Student: The target is a bacterial HEPN domain-containing protein, and the binder is a nanobody.

Target sequence: MTKIDVIKRWKESGRKNFDVARDMMKLGHYDWALFMGQLALEKLLKGLVVKRTGKLPPPVHNLVQLAKAARLSFDTNKTANLTTITRFHIVARYDDVKYEFYKEATESYAEKWVKIIEEYFVWIQKLY

Starting nanobody: EVQLVESGGGLVQAGGSLRLSCVASGITISGNAMAWYRQPPGNERDWVATILGSLTLYADSVKGRFTVSRDNAKNTLYLQMNSLEPEDTATYYCWDIESDIWGQGTLVTVSS

Backbone model:
């Protein structure tokens, strides 16, 4: 698989996850929407790491770490938001915290964070 | 090479049961978000069920009749389909959401 093919695969896979996140919002599955949204940004950042550095992305879910690996400049507000969004992957995966995440992921909470995720998705796409 | 291979499809009468398997090779699916989709003849692919850890989610049309599960030791995802109806006729696909790998599908035909 060429470098161009690898970048395209990460980018397309990220977009698929974001589309699923929007569908999960429409269906009222807010915890799943947030999980899918995190995964969408993760994949988009991994593709950008390959594009900007020519190297394989770190095998991590930490969006701040991935954004730094992609050589992005971003402020403390973006750092805080990427940190929060990173948590959506972790809490959805582990049984001992996933019930509390289900309760935290209300419609209004998910609407707020999916909107932020969409803004960041568009921001990162423009850097391609 | 990374593959997902579905099996267990076939012809079954309405009211019957089937268990579909999705065997992964080249990747470990333990802990991954996995899903089942189905494509009825001449139609688009529809979501059926998703699993992440112990958390499961089902489409309304299959809730209470279908159960998704996984056997980590066998690197296999399952779909238990009970009380099958002719409307369940479709090619069933498994999807590893995290790696974005799809299987080639297994055909389920439910006759009245």
């Amino acid at each position: 698989m060429t470098k161009i093919d690898v970048i395209k695969r990460w980018k397309e896979s990220g977009r698929k996850n974001f589309d699923v996140a929007r569908d999960m919002m429409k269906l009222g599955h807010y915890d799943w929407a947030l999980f899918m949204g995190q995964l969408a940004l993760e994949k988009l950042l991994k593709g950008l790491v390959v594009k900007r550095t020519g190297k394989l992305p770190p095998p991590v879910h930490n969006l701040v770490q991935l954004a730094k690996a992609a050589r992005l400049s971003f402020d403390t507000n973006k750092t805080a938001n990427l940190t929060t969004i990173t948590r959506f992957h972790i809490v959805a995966r582990y049984d001992d915290v996933k019930y509390e995440f289900y309760k935290e992921a209300t419609e209004s909470y998910a609407e707020k964070w999916v909107k932020i995720i969409e803004e960041y998705f568009v921001w990162i796409q423009k850097l391609y | 090479e990374v593959q997902l291979v579905e099996s267990g499809g076939g012809l079954v009468q309405a009211g019957g049961s089937l268990r579909l398997s999705c065997v992964a090779s080249g990747i470990t699916i333990s802990g991954n978000a996995m899903a089942w989709y189905r494509q009825p003849p001449g139609n688009e692919r529809d979501w059926v069920a998703t699993i992440l850890g112990s958390l499961t989610l089902y489409a309304d049309s299959v809730k209470g009749r279908f159960t998704v599960s996984r056997d980590n030791a066998k690197n296999t995802l399952y779909l238990q389909m009970n009380s099958l109806e002719p409307e369940d006729t479709a090619t069933y696909y498994c999807w590893d959401i995290e790696s974005d790998i799809w299987g080639q599908g297994t055909l389920v035909t439910v006759s009245s």

With residues numbered sequentially along each chain, how does the starting design sit?

Tutor: It lies against a mostly helical surface. In the binder's CDR2, Thr50, Leu52, Leu55 and Leu57 gather around the target's Trp32, while framework Trp47 rests on the target's Met24 and Leu27. In CDR3, Ile97 meets the target's Met36, and Glu98 and Asp100 form salt bridges with the target's Arg93 and Lys16, respectively. All structures and binding outcomes here are computed predictions, and none has been measured.

Student: What does the first trial, E98Q in CDR3, do?

Tutor: It is predicted to bind worse. The binder's Glu98 pairs with the target's Arg93 and hydrogen-bonds through its backbone to Lys43. Glutamine is similar in size but neutral, so losing the salt bridge is a plausible cause, though the variant has no reliable pose to confirm it.

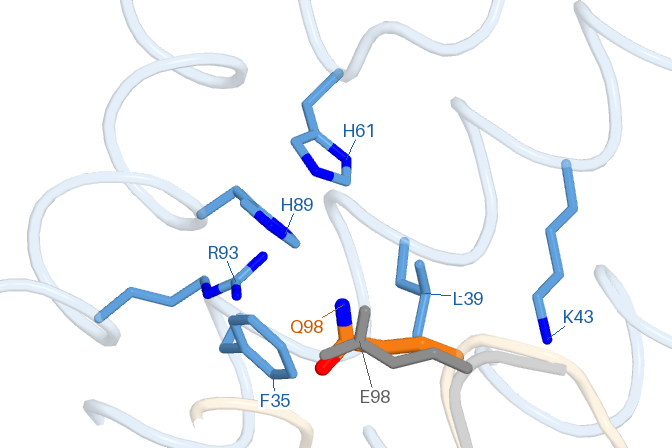
E98Q near the target's Lys43 and Arg93, with the old side chain gray, the new one orange and target residues blue. These views use one predicted model apiece and draw its polar contacts as dashes; the text follows the consensus of the predictions, so the two can differ.

Student: What about I51V in CDR2 together with I97W in CDR3?

Tutor: The pair scores below the starting design. The binder's Ile51 only grazes the target's Trp32, whereas Ile97 lies against Met36. Tryptophan may be too bulky there, but the placement is uncertain and neither change is tested alone.

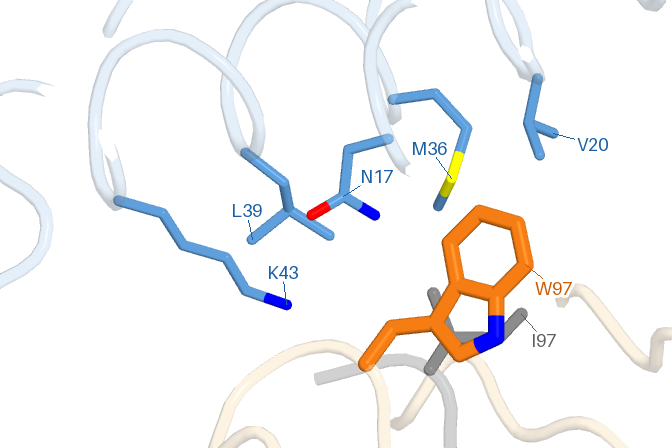
I97W with the target's Val20, Met36 and Leu39.

Student: And L52Q with L57D, both in CDR2?

Tutor: Computed binding stays about level, but the pose is different. Originally, the binder's Leu52 contacts the target's Trp32, Phe35, Ala92 and Arg93, and Leu57 contacts His29 and Trp32. Now Gln52 sits against the target's Val6 and Trp10, hydrogen-bonding to the latter, and Asp57 brushes its Leu56. This does not show that polar residues suit the original site, and the starting design remains the running best.

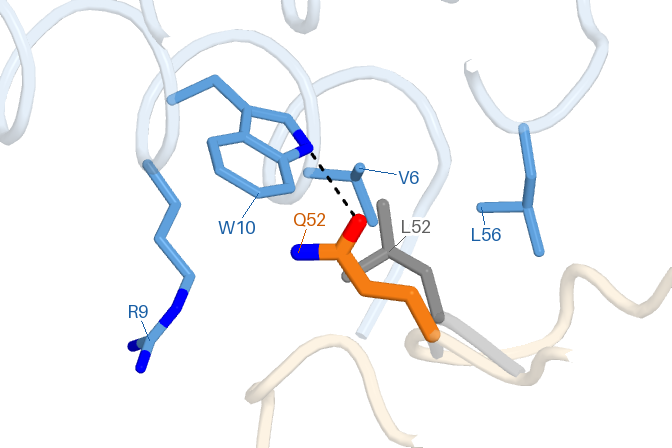
L52Q by the target's Val6 and Trp10, with the old binder laid onto the new pose.

Student: How does L57I with I97L fare?

Tutor: It is predicted to bind better and becomes the running best. The binder's Ile57 keeps the target's His29 and Trp32 and also reaches Met24. Leu97 retains the contact with Met36 and the backbone hydrogen bond to Lys43, adding another to the target's Asn17. Both changes move a branch point while staying hydrophobic, which may improve the fit, though this trial cannot divide the credit.

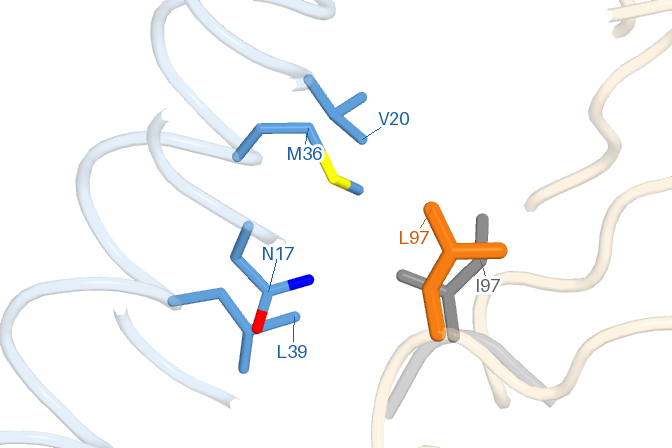
I97L with the target's Asn17, Val20 and Met36.

Student: What happens with L52F?

Tutor: Computed binding drops sharply, and no dependable pose emerges. The binder's Leu52 nestles among the target's Trp32, Phe35, Ala92 and Arg93. Phenylalanine is also hydrophobic, but its rigid ring may be too large for that space.

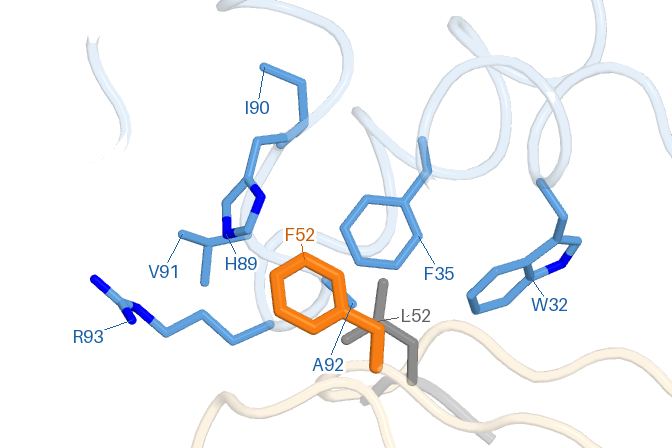
L52F among the target's Trp32, Phe35, Ala92 and Arg93.

Student: And S54T, in the same loop?

Tutor: It is predicted to weaken binding. In the running best, the binder's Ser54 hydrogen-bonds to the target's Asp95 and Lys98, while Thr54 keeps only the bond to Lys98. The extra methyl group may hinder the hydroxyl's approach to Asp95. Elsewhere, the binder's Asp100 gains a hydrogen bond to the target's Ser13 but stops packing against Lys16.

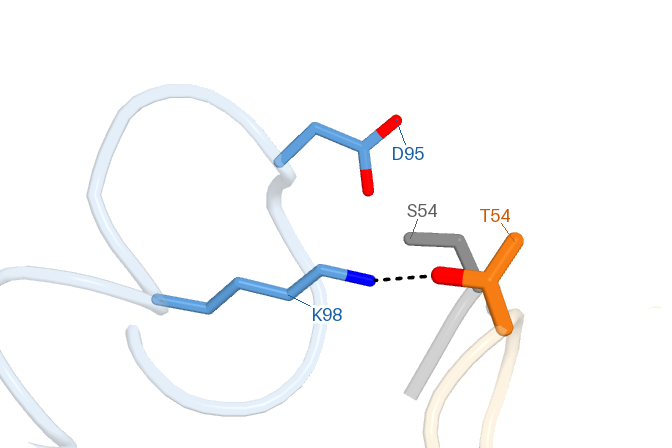
S54T beside the target's Asp95 and Lys98.

Student: What about its neighbor, with G53D?

Tutor: That is predicted to be very damaging. The binder's Gly53 lies just within reach of the target's Lys98, so an acid might seem attractive. However, glycine allows backbone shapes that other residues resist, and the loop may need one. With no trustworthy pose, that remains a guess.

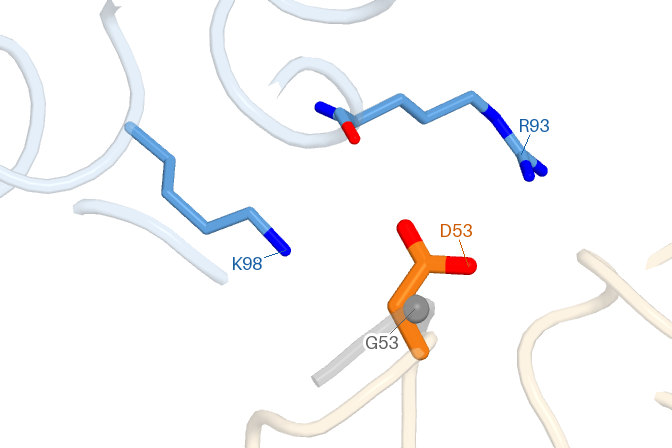
G53D near the target's Arg93 and Lys98.

Student: How does G31Q in CDR1 turn out?

Tutor: It scores below the running best. The binder's residue 31 makes a backbone hydrogen bond to the target's Arg93 either way, and glutamine adds no new contact. The contacts do not explain the decline.

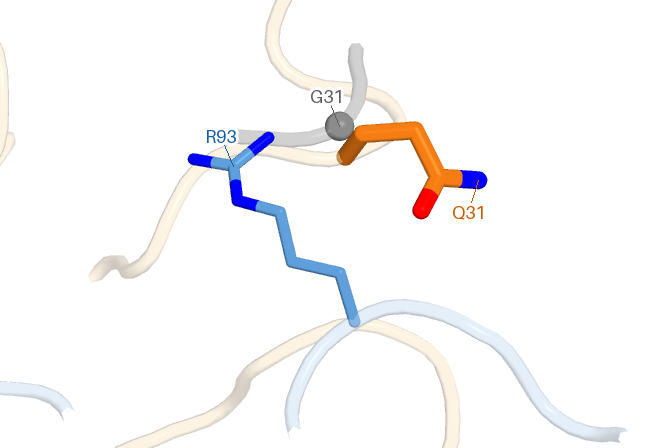
G31Q next to the target's Arg93.

Student: What comes of I51K with I57L?

Tutor: The variant is predicted to bind much worse and cannot be placed with confidence. Lysine puts a charge at binder position 51, which hardly meets the target, and might disturb the loop's support. Leucine replaces the Ile57 that touches the target's Met24, His29 and Trp32. Either could contribute.

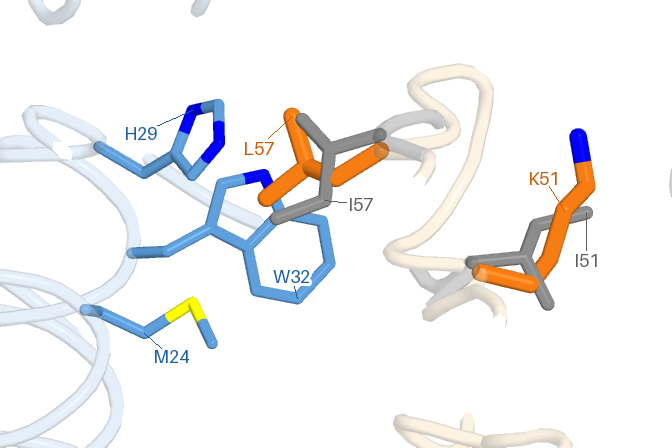
I57L and I51K near the target's Met24, His29 and Trp32, with the variant laid onto the earlier design's pose.

Student: And L55D in CDR2 with D100Q in CDR3?

Tutor: Computed binding goes down. Like Leu55, the binder's Asp55 contacts the target's Trp32 and Lys98. It adds a hydrogen bond to Trp32 but brings a negative charge close to the target's Asp31. Gln100 hydrogen-bonds to the target's Ser13 and Asn17 but gives up the Lys16 salt bridge. The target's Lys98 also trades a bond with the binder's Ser54 for one with Leu52's backbone. Repulsion and the lost charge pair may outweigh the new bonds.

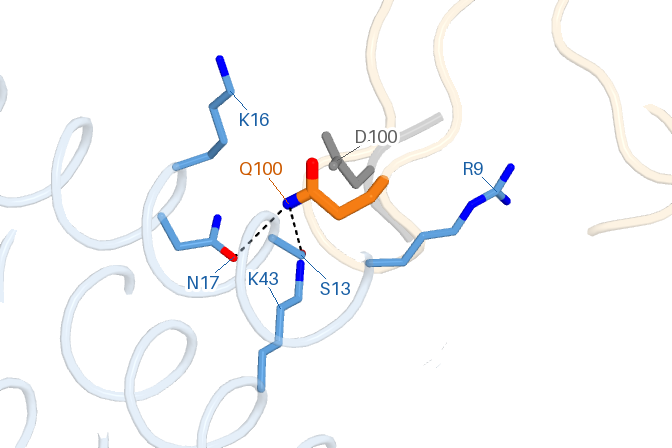
D100Q with the target's Ser13, Lys16 and Asn17.

Student: What does L55S do?

Tutor: It is predicted to strengthen binding greatly and is carried forward. The binder's Ser55 still touches the target's Trp32 and now hydrogen-bonds to Lys98, which leucine could only lean against. Asp100 also gains a bond to the target's Ser13. A small, neutral, polar side chain seems to suit a spot flanked by the target's Lys98 and Asp31.

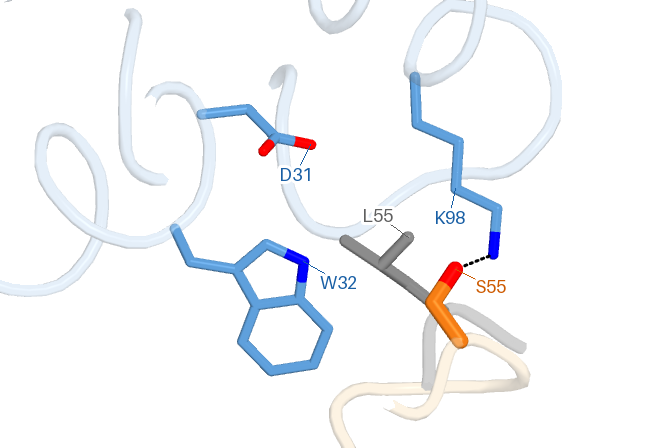
L55S with the target's Asp31, Trp32 and Lys98.

Student: What about E98P?

Tutor: It scores far below the running best, without a credible pose. Proline removes the charge that pairs the binder's Glu98 with the target's Arg93. It also constrains a backbone that hydrogen-bonds to the target's Lys43, so it may upset both interactions.

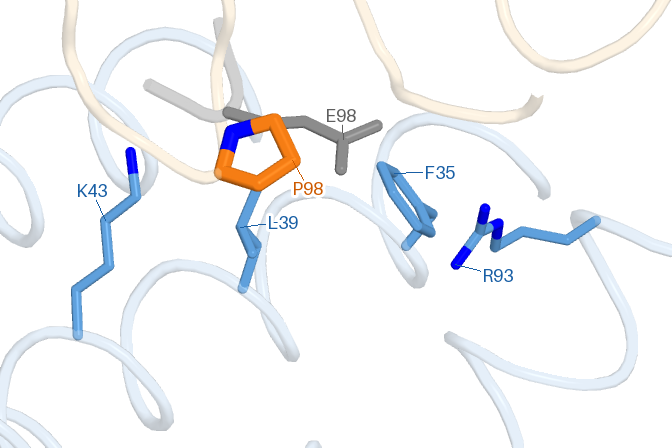
E98P near the target's Phe35, Lys43 and Arg93.

Student: How does I51G fare?

Tutor: It is predicted to be advantageous and joins the running best. The binder's residue 51 only skims the target's Trp32, before and after. Elsewhere, the binder's Ala33 picks up contact with the target's Phe35, while Ser55 leaves Trp32 and Asp100 loses its bond to Ser13. The loop may settle differently, but these contacts offer no clear explanation.

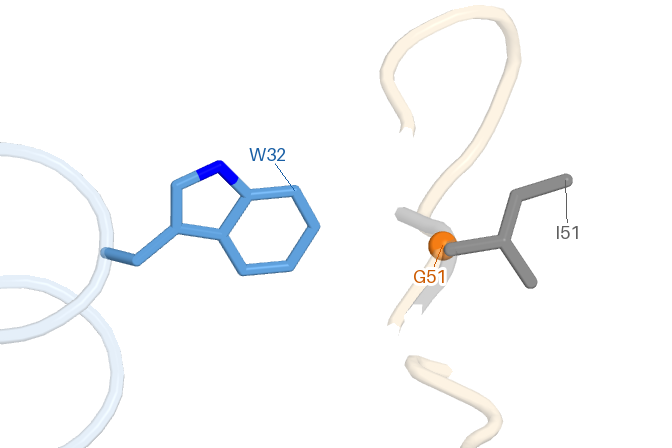
I51G near the target's Trp32.

Student: And S54T combined with D100G?

Tutor: The combination is predicted to bind worse. The binder's Thr54 again loses serine's hydrogen bond to the target's Asp95. Gly100 gives up the salt bridge to Lys16 and a backbone bond to Arg9, making only faint contact with Ser13 and Lys43. Nearby, the binder's Leu97 loses the target's Val20, and Ser99 loses its own bond to Arg9. CDR3 seems to loosen, though S54T already scores lower alone, so glycine's share is unclear.

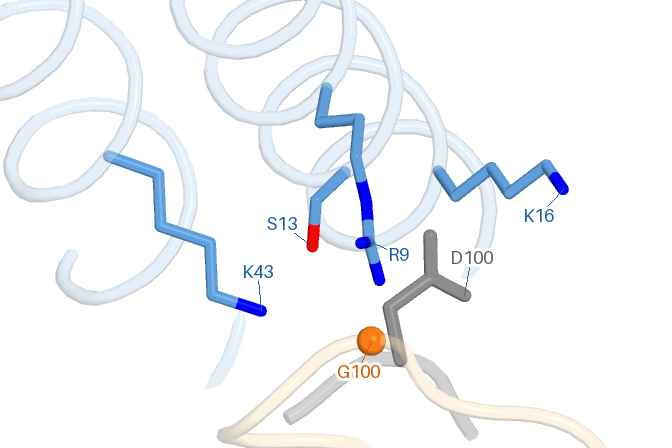
D100G with the target's Arg9, Ser13, Lys16 and Lys43.

Student: What happens with L97E?

Tutor: Computed binding falls steeply. The binder's Glu97 keeps both backbone hydrogen bonds, to the target's Asn17 and Lys43, and still meets Met36, but it loses Val20. Placing a carboxylate in this hydrophobic patch probably costs it favorable contact with water.

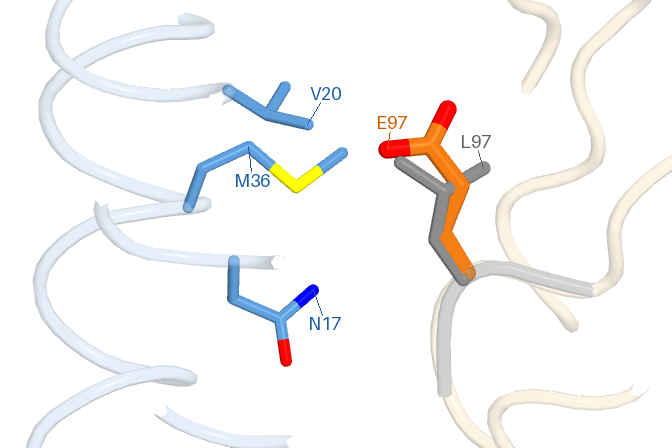
L97E with the target's Asn17, Val20 and Met36.

Student: And L97I, restoring the starting residue?

Tutor: It scores below the running best. The binder's Ile97 holds the target's Met36 and Lys43 but loses Val20 and the bond to Asn17. Glu98 also comes away from the target's Leu39, although Asp100 regains its bond to Ser13. This single change isolates a preference for leucine, whose branch lies farther from the backbone and apparently fits better.

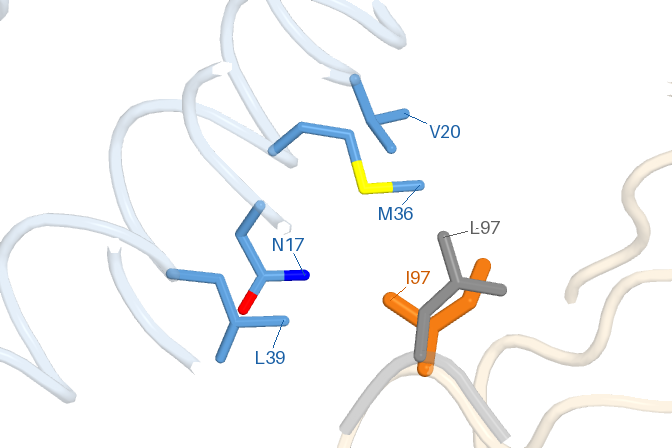
L97I with the target's Asn17, Val20, Met36 and Leu39.

Student: What about S55L with I57L, restoring two starting leucines?

Tutor: That is predicted to weaken binding considerably. The binder's Leu55 rests on the target's Trp32, whereas Ser55 rests on Lys98. Leu57 touches the same target residues as Ile57. In CDR3, Glu98 loses contact with the target's Leu39, Ser99 its bond to Arg9, and Asp100 its packing against Lys16. The result agrees with the earlier gain from L55S, but it cannot isolate position 57.

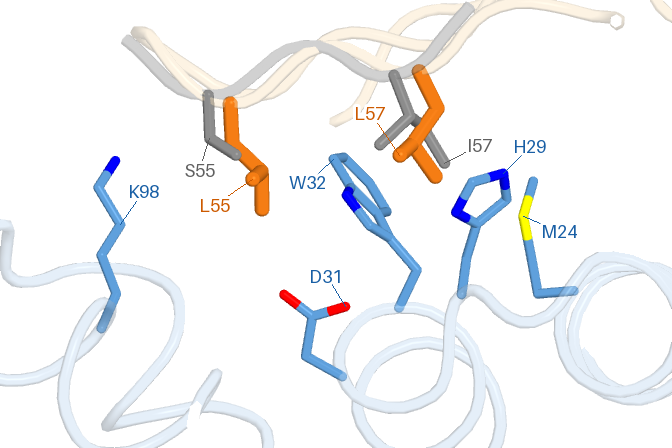
I57L and S55L with the target's Met24, His29, Trp32 and Lys98.

Student: And L52G with D100A?

Tutor: The pair is predicted to bind far worse, and its pose is unreliable. Glycine removes the binder side chain lodged against the target's Trp32 and Phe35, while alanine cannot form a salt bridge with the target's Lys16. Two separate anchors probably suffer, in unknown proportion.

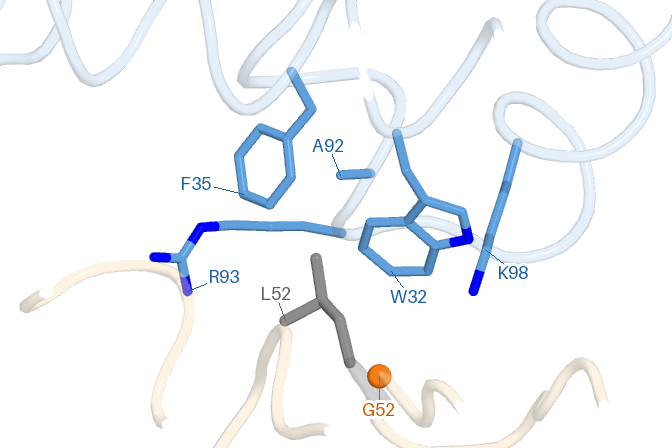
L52G among the target's Trp32, Phe35, Ala92 and Arg93.

Student: Which design is best overall?

Tutor: The one carrying I51G, L55S, L57I and I97L. It is predicted to bind far better than the start, and its interface is modelled with confidence.

Final sequence: EVQLVESGGGLVQAGGSLRLSCVASGITISGNAMAWYRQPPGNERDWVATGLGSSTIYADSVKGRFTVSRDNAKNTLYLQMNSLEPEDTATYYCWDLESDIWGQGTLVTVSS

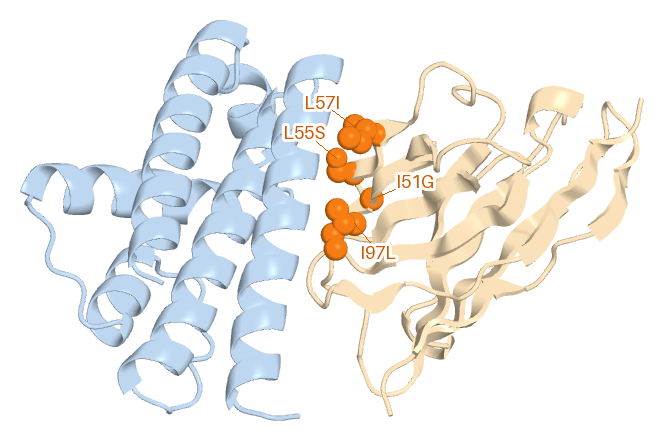
The whole final complex, with the target pale blue, the binder pale orange and side chains that differ from the start as orange spheres.

Student: So what does this target want from a binder?

Tutor: The predictions favor well-fitted hydrophobic side chains in two patches. One surrounds the target's Trp32, with binder Leu52 reaching Phe35 and Ile57 reaching Met24, though isoleucine is never compared with leucine alone. The other is the target's Val20 and Met36, served by binder Leu97.

Around these, they favor acids at binder positions 98 and 100, facing the target's Arg93 and Lys16, with the clearer evidence at 98. Serines suit binder positions 54 and 55, beside the target's Asp95 and Lys98. Glycine is preferred at binder positions 31, 51 and 53, for reasons the contacts leave open.

In the binder, the predictions argue against a ring at 52, aspartate at 53, threonine at 54, leucine at 55, an acid at 97, and glutamine or proline at 98. Even among similar side chains, shape matters.